# Side-chain changes in a minibinder against a DUF3006 protein

The target was a DUF3006 domain-containing protein from Bacillaceae, and the sequence used may be just one domain of it. Its binding site combined a patch of strands and loops, rich in charged side chains, with a helical stretch where nonpolar residues lay among lysines and other polar groups.

Target sequence: MKGYLDRIEDDKYAVILVEEIGKEYVLSKDQLPDGSSIHSYFDVKIEDDRITSLTLDEKTSISEQQKVDSMMAKLRSKSKGSKFSKK

Starting binder, 92 residues: GPPLMQVFEDPRRRRVVVVLRGRNLRERLRLRVVARVLDELFGELESRGLARVEVRRGRDEFIANVYLETDEVYREFARLAQFLAEIVAEEQ

Predicted complex (target, then binder):
Amino acid sequence: MKGYLDRIEDDKYAVILVEEIGKEYVLSKDQLPDGSSIHSYFDVKIEDDRITSLTLDEKTSISEQQKVDSMMAKLRSKSKGSKFSKK
Amino acid sequence: GPPLMQVFEDPRRRRVVVVLRGRNLRERLRLRVVARVLDELFGELESRGLARVEVRRGRDEFIANVYLETDEVYREFARLAQFLAEIVAEEQ
């Protein structure tokens, strides 16, 4: 199953969204794998309504960033030639 | 119910308010992509001295007050924000 690091609450608690179940899960941020950041995707295992395995999925995280970049490209194209868009 | 992304224009203050709301987990995941786009856009504007941005974010919302430095930049940003809202609405 896929998990998504949505936010860190109180600088302590990582909130992981699992769309396939429709639930969010709370972990200590210290349980996050090295290289994790907000917007990271994970392969997760869930047993007894609890995350038992959390592994960084860098491929999914990269493909999701490409969606952000694509949307930014659309915006830059729309604003081409305006004072707002000039560097 | 209201759309995922709403844009409110306040020309007197050269302010645009952008509101993202997700009523369920699927919508909250979708708003995260839009919020990342907005974060990049706001960072560019602030680094160029074109805007001051105040953001409040939570579990199911992202609210930005964007104050633009000139009337021209305000109109351009307001138009771009409405265009983004149209893209987001079409992808729902």

All structures and outcomes described here were predicted by computer models, and none was tested in the laboratory.

At the start, binder helix 1 ran from the target's strand patch, around Tyr4, Arg7 and Leu17, to its helical residues Val68, Met71 and Met72. Binder helix 2 lay against target Met71, Leu75, Lys78 and Phe84. Each mutant was made from, and compared with, the best design so far, called the incumbent.

## Arg59Lys

In terms of predicted binding, Arg59Lys left the binder on par with the incumbent. In a binder loop, Arg59 had formed a salt bridge with target Glu24 while lying against the like-charged target Arg7. Lysine kept the bridge and no longer touched Arg7, a difference that brought no evident benefit. The starting design stayed.

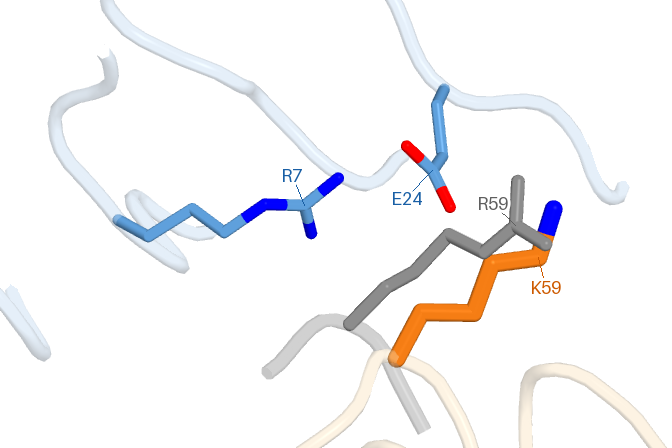
Binder Arg59Lys near target Arg7 and Glu24, with the old side chain in gray, the new one in orange and target residues in blue. These views use one predicted model apiece and draw its polar contacts as dashes; some don't hold up in repeat predictions, and the text doesn't count them.

## Glu44Asp and Arg59Lys

Glu44Asp with Arg59Lys yielded a binder expected to grip the target about as firmly as the incumbent. On helix 1, the shorter aspartate lost the salt bridge from Glu44 to target Arg76, while binder Lys59 only grazed target Glu24. This suggested that neither bridge was essential. The changes were not kept.

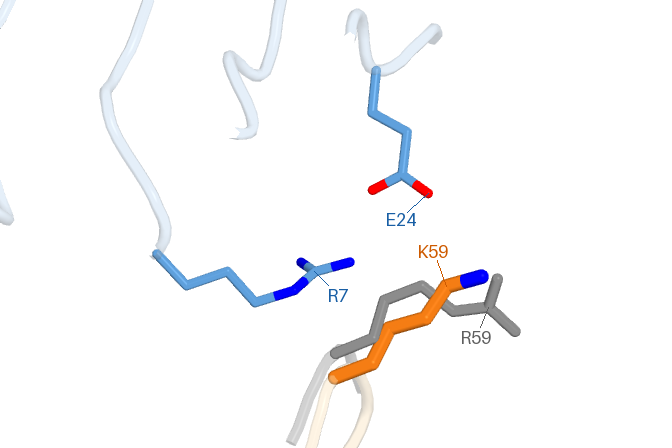
Binder Arg59Lys with target Arg7 and Glu24.

## Leu41Met and Phe83Glu

The pair Leu41Met and Phe83Glu was predicted to be affinity-neutral. On helix 1, methionine rested against target Met72 and Leu75, which leucine had scarcely reached. On helix 2, glutamate retained the phenylalanine's contact with target Lys78 but lost Leu75. A gain and a loss may have cancelled, or both may have mattered little, and the incumbent stood.

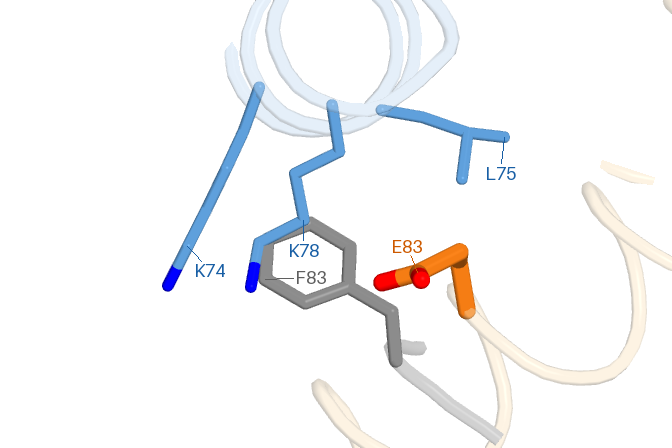
Binder Phe83Glu beside target Lys74, Leu75 and Lys78.

## Arg28Ile and Arg59Val

The binder bearing Arg28Ile and Arg59Val was predicted to stick to the target far better than the incumbent. Arg28 on helix 1 and Arg59 in the loop had both formed salt bridges with target Glu24, but both had also sat close to target Arg7. Their replacements made only light contact, isoleucine with target Leu17 and valine with target Arg7.

With so little new packing, the likely explanation was relief of crowded positive charge, apparently worth more than the lost bridges. Neither change was tried alone, so the credit belonged to the pair. Both were carried forward.

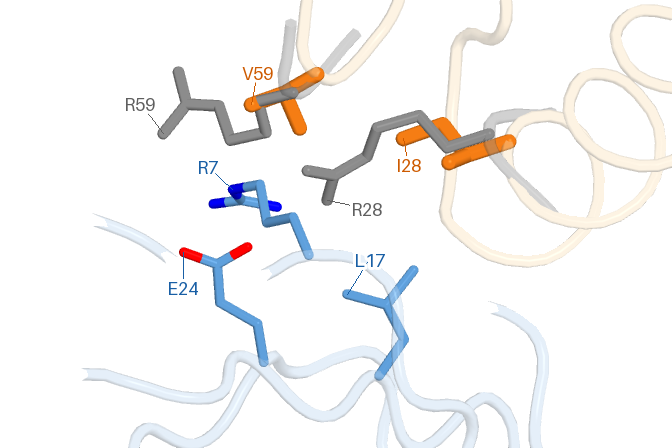
Binder Arg59Val and Arg28Ile with target Arg7, Leu17 and Glu24.

## Arg30Leu

Arg30Leu made the binder superior to the incumbent in modelled binding. Neither side chain at this helix 1 position had a stable contact with the target, so the effect was presumably indirect. Nearby, binder Ile28 gained contact with target Glu19 and binder Arg32 formed a salt bridge to it, while binder Leu25 traded target Leu17, Gly22 and Lys23 for Glu20. Leucine may have altered how this end of the helix settled. The mutant became the incumbent.

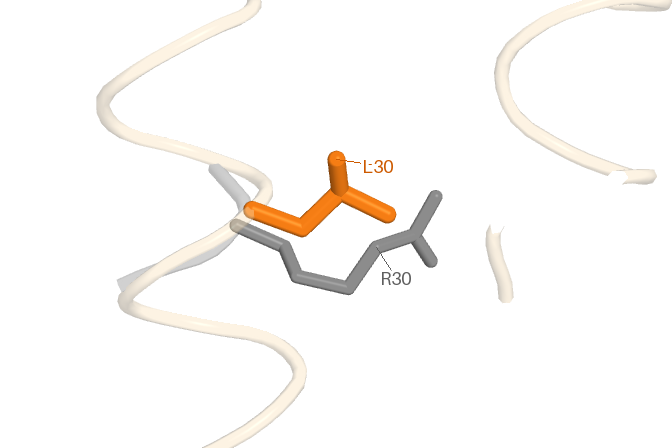
Binder Arg30Leu, with the old binder superimposed on the new pose and no target residue near enough to draw.

## Leu25Asn and Arg36Trp

Leu25Asn with Arg36Trp gave a binder computed to hold the target about as firmly as the incumbent. On helix 1, Leu25 had lain against target Glu19 and Glu20, whereas asparagine merely brushed Glu19. Further along, tryptophan gave up the arginine's contact with target Tyr4 and its hydrogen bond to Gln65, but covered target His39, Gln65 and Val68. A broad ring seemed able to stand in for the long arginine. Neither change was retained.

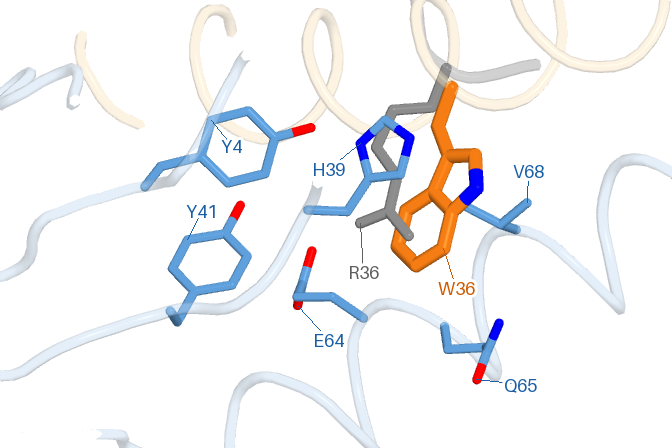
Binder Arg36Trp among target Tyr4, His39, Tyr41, Glu64, Gln65 and Val68.

## Leu80Trp

The prediction for Leu80Trp was affinity-neutral. On helix 2, leucine had touched target Leu75, Lys78 and Phe84. Tryptophan kept Leu75 and Phe84, reached target Ser79 and Ser85, and hydrogen-bonded to Ser82. However, binder Leu50 lost touch with target Phe84, and binder Phe83 with target Leu75, so the larger ring may simply have redistributed the packing. Leucine stayed.

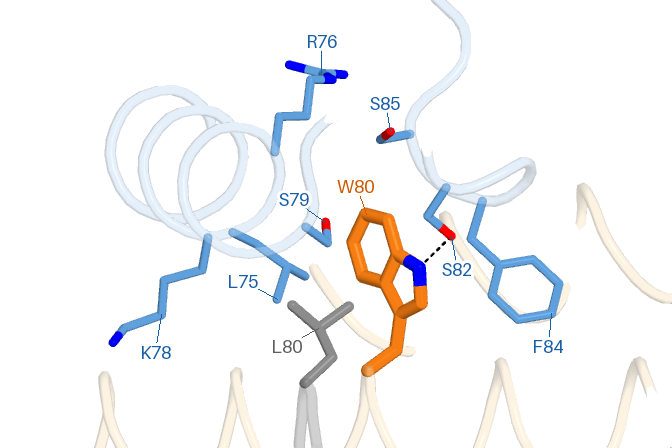
Binder Leu80Trp with target Leu75, Lys78, Ser79, Ser82, Phe84 and Ser85.

## Val37His and Leu80Ile

The mutant carrying Val37His and Leu80Ile was expected to stick far worse than the incumbent. Val37 on helix 1 had nestled among target Val68, Met71 and Met72, and Leu80 on helix 2 against target Leu75, Lys78 and Phe84. The mutant could not be placed reliably on the target, leaving its contacts unknown. A larger, polar histidine would plausibly fit the nonpolar patch badly, though the differently branched isoleucine could also have contributed. Both changes were dropped.

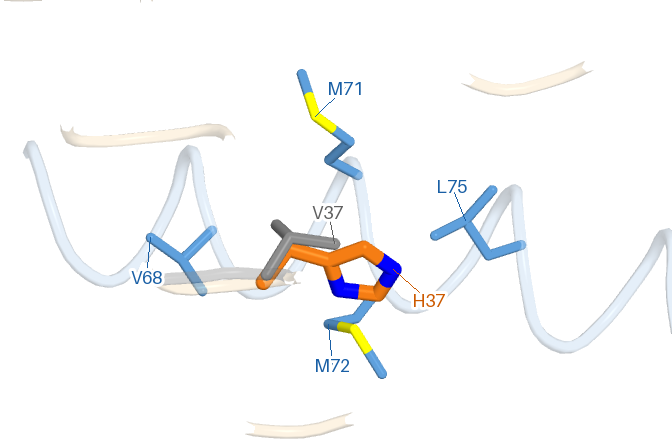
Binder Val37His overlaid on the earlier design's pose, with target Val68, Met71, Met72 and Leu75.

## Leu41Phe

For predicted binding, Leu41Phe made the binder far inferior to the incumbent. Leucine on helix 1 had touched target Met72, and the ring reached Leu75 as well. Meanwhile, binder Leu80 lost target Leu75, binder Leu50 lost target Phe84, and binder Arg36 lost target Tyr4. Methionine had earlier reached both Met72 and Leu75 in a neutral pair, so the rigid bulk of the ring was the likelier problem. The incumbent was unchanged.

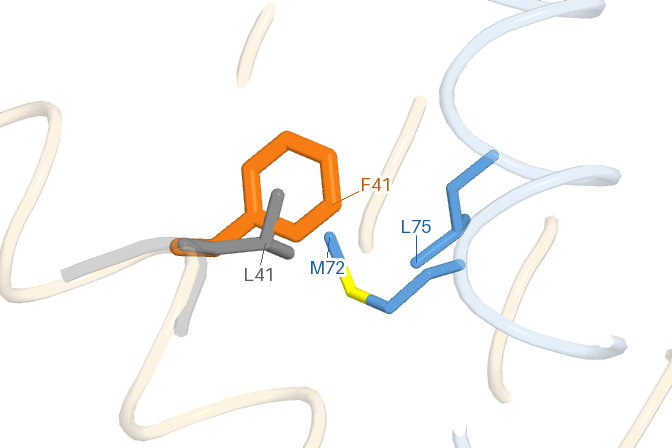
Binder Leu41Phe against target Met72 and Leu75.

## Phe83Asn

Phe83Asn yielded a binder predicted to grip the target more firmly than the incumbent. On helix 2, phenylalanine had leaned on target Leu75 and Lys78. Asparagine kept Lys78 and added a hydrogen bond to target Ser79. Elsewhere, binder Val33 gained contact with target Met71, and binder Arg57 formed a salt bridge with target Asp6 while approaching Arg7.

A small amide appeared to suit this polar edge of the site. Glutamate, tried in a neutral pair, had made no such hydrogen bond, hinting that polarity alone was not enough. Asn83 was carried forward.

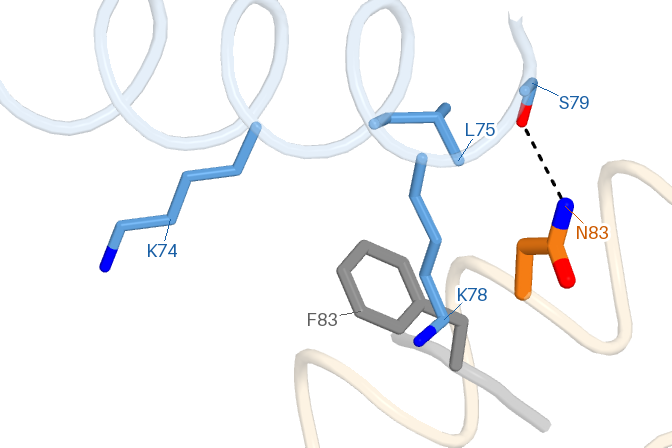
Binder Phe83Asn with target Lys74, Leu75, Lys78 and Ser79.

## Arg36Ile and Glu76Pro

Together, Arg36Ile and Glu76Pro were computed to be strongly affinity-reducing. Binder Arg36 had spanned target Tyr4, His39 and Val68 and hydrogen-bonded to Gln65. The binder now sat differently, with isoleucine on target Met72 and binder Ile28 and Leu29 parted from target Glu19. Proline touched target Phe84 just as glutamate had, but its lack of a backbone amide hydrogen could have disturbed helix 2. The two effects could not be separated, and the mutant was discarded.

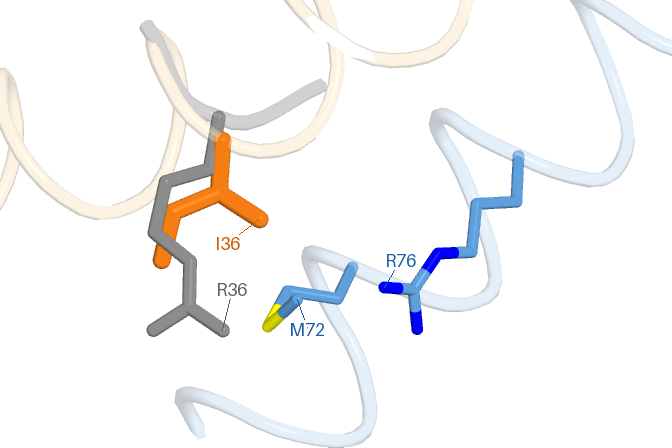
Binder Arg36Ile with target Met72 and Arg76, the old binder superimposed on the new pose.

## Val59His

The binder bearing Val59His was modelled as sticking far worse than the incumbent. By this stage, the loop's valine lay against target Leu17, Glu19, Gly22, Lys23 and Glu24. Histidine kept only Gly22, and the bridge from binder Arg57 to target Asp6 disappeared. The spot seemed to suit a compact nonpolar side chain better than a polar ring, so valine remained.

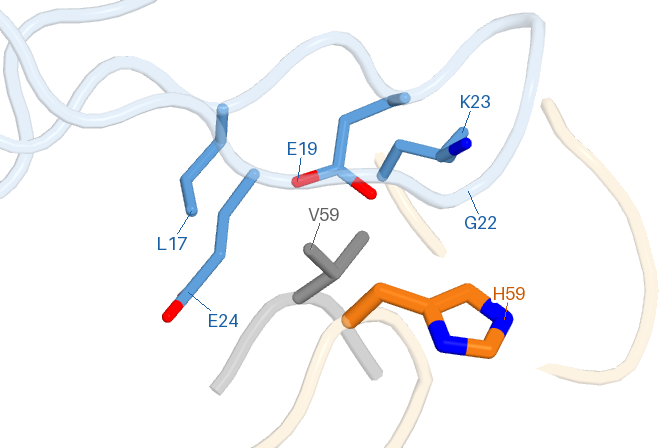
Binder Val59His beside target Leu17, Glu19, Gly22, Lys23 and Glu24.

## Arg36Ser

In terms of expected binding, Arg36Ser left the binder inferior to the incumbent. Serine hydrogen-bonded to target Tyr4 and still touched Val68, but lacked the arginine's contacts with His39 and Gln65. Binder Asp39 and Glu40 formed hydrogen bonds to those two target residues, apparently without making up the loss. Taken with the tryptophan and isoleucine mutants, this suggested that the position needed a side chain with reach. Arginine was retained.

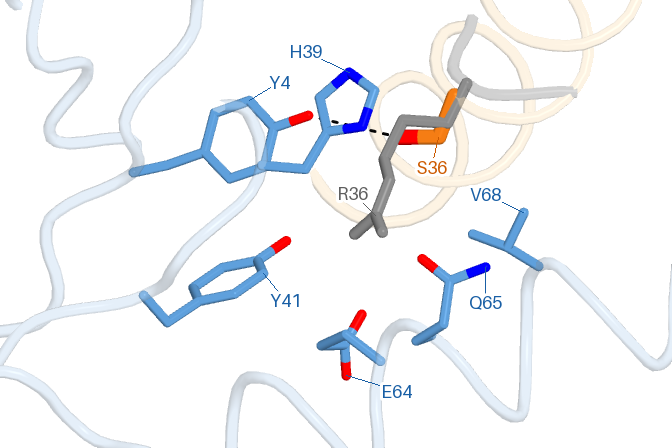
Binder Arg36Ser among target Tyr4, His39, Tyr41, Glu64, Gln65 and Val68.

## Val37Phe and Ile87Val

Val37Phe with Ile87Val produced a binder whose predicted grip was far less firm than the incumbent's. The binder moved on the target: phenylalanine left the valine's partners Val68 and Met71 and lay against target Met72, Leu75, Arg76 and Ser79. On helix 2, Val87 kept the isoleucine's contacts with target Lys74, Leu75 and Lys78. Excess bulk at binder position 37 would fit both this result and the earlier Val37His mutant, although neither isolated it. The pair was rejected.

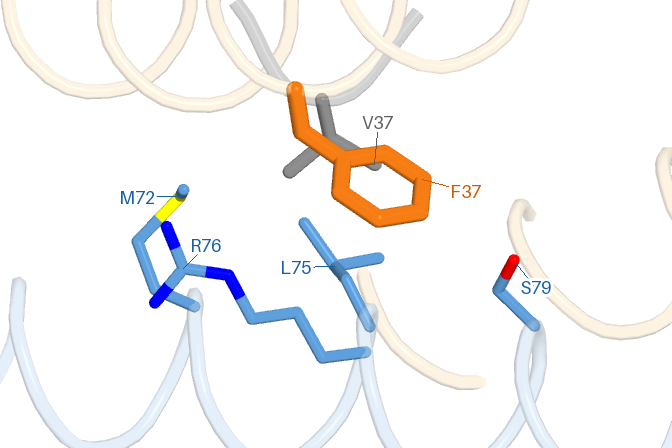
Binder Val37Phe with target Met72, Leu75, Arg76 and Ser79, the old binder overlaid on the new pose.

## Leu25Ile and Glu40Lys

The combination of Leu25Ile and Glu40Lys was predicted to be affinity-reducing. Isoleucine preserved the leucine's contacts with target Glu19 and Glu20. Lysine, also on helix 1, removed a like-charge pairing with target Asp69 and touched Val68 as well as Met72. These local contacts did not explain the decline. Losses elsewhere, including the bridge from binder Arg57 to target Asp6, may have mattered. Neither change was kept.

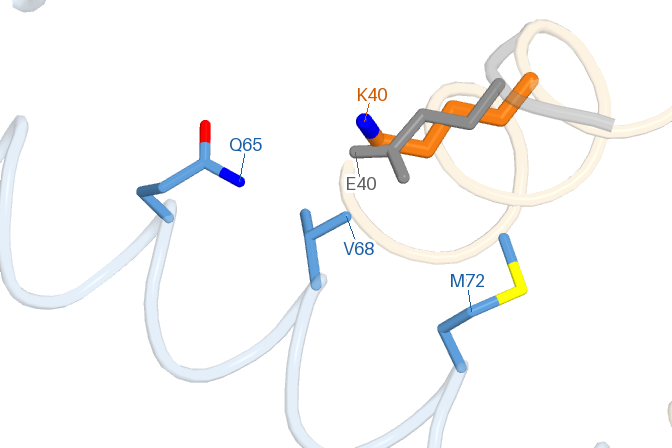
Binder Glu40Lys near target Gln65, Val68 and Met72.

## Arg23Lys

The binder with Arg23Lys was expected to stick about as well as the incumbent. Neither side chain at this loop position made a lasting contact with the target, and the positive charge was conserved, so there was probably little to disturb. Arginine stayed.

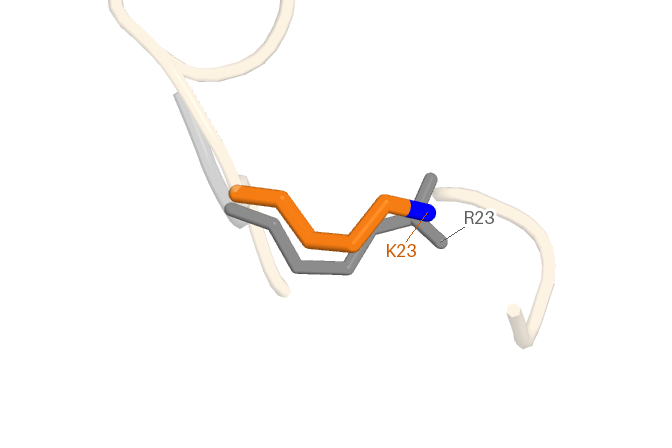
Binder Arg23Lys, with no target residue close enough to be shown.

## Glu40Asp

Glu40Asp put the binder on par with the incumbent in computed binding. The shorter aspartate on helix 1 avoided the like charge of target Asp69 but only skimmed target Val68 and Met72, where glutamate had rested on Met72. Binder Glu44 also gained a salt bridge to target Lys87. These differences may have balanced, and the change was not adopted.

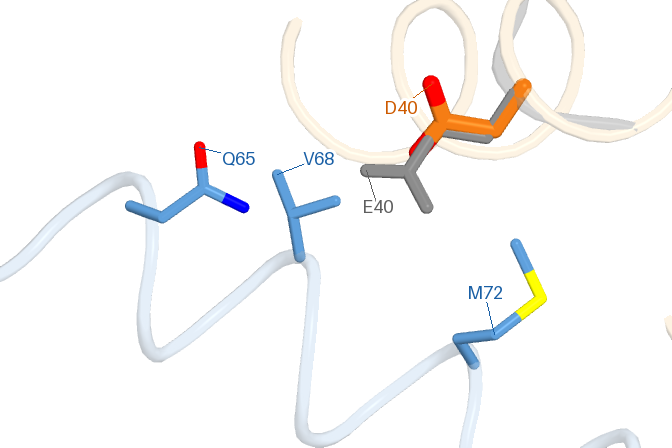
Binder Glu40Asp near target Gln65, Val68 and Met72.

## The final design

The best design combined Arg28Ile, Arg30Leu, Arg59Val and Phe83Asn. It was predicted to bind far better than the starting design, and its interface was modelled with confidence.

Final sequence: GPPLMQVFEDPRRRRVVVVLRGRNLREILLLRVVARVLDELFGELESRGLARVEVRRGVDEFIANVYLETDEVYREFARLAQNLAEIVAEEQ

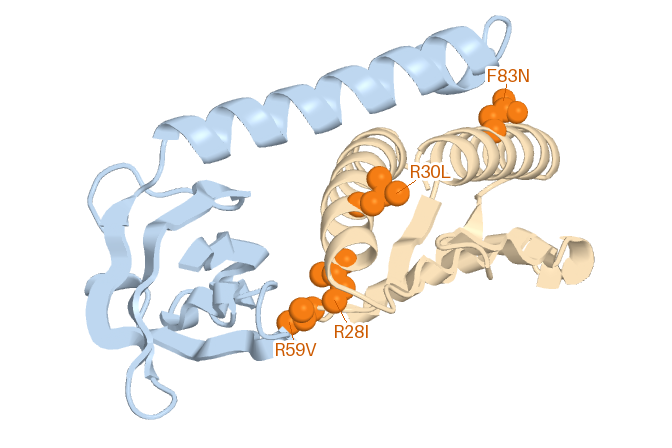
The whole final complex, with the target in pale blue, the binder in pale orange and side chains that differ from the start as orange spheres.

## What this target wants from a binder

The predictions favored a nonpolar core against target Val68, Met71, Met72 and Leu75, supplied by binder Val33, Val34, Val37 and Leu41 on helix 1 and Leu80, Leu84 and Ile87 on helix 2. Small valine suited position 37, and leucine or flexible methionine suited position 41. Beside this core, binder position 36 did best with a long or broad side chain, arginine or tryptophan, reaching target His39 and Gln65.

At the strand patch, the models preferred the uncharged aliphatic pair of binder Ile28 and Val59, with leucine at the noncontacting position 30. Binder Arg32 and Arg57 provided salt bridges to target Glu19 and Asp6. At the helical edge, asparagine was favored at binder position 83, within hydrogen-bonding distance of target Ser79.

The predictions argued against paired arginines at binder positions 28 and 59 near target Arg7, a short side chain at 36, and rings at 41 or 59. Rings at 37, lysine at 40 and proline at 76 also warranted caution, though each was seen only alongside another change.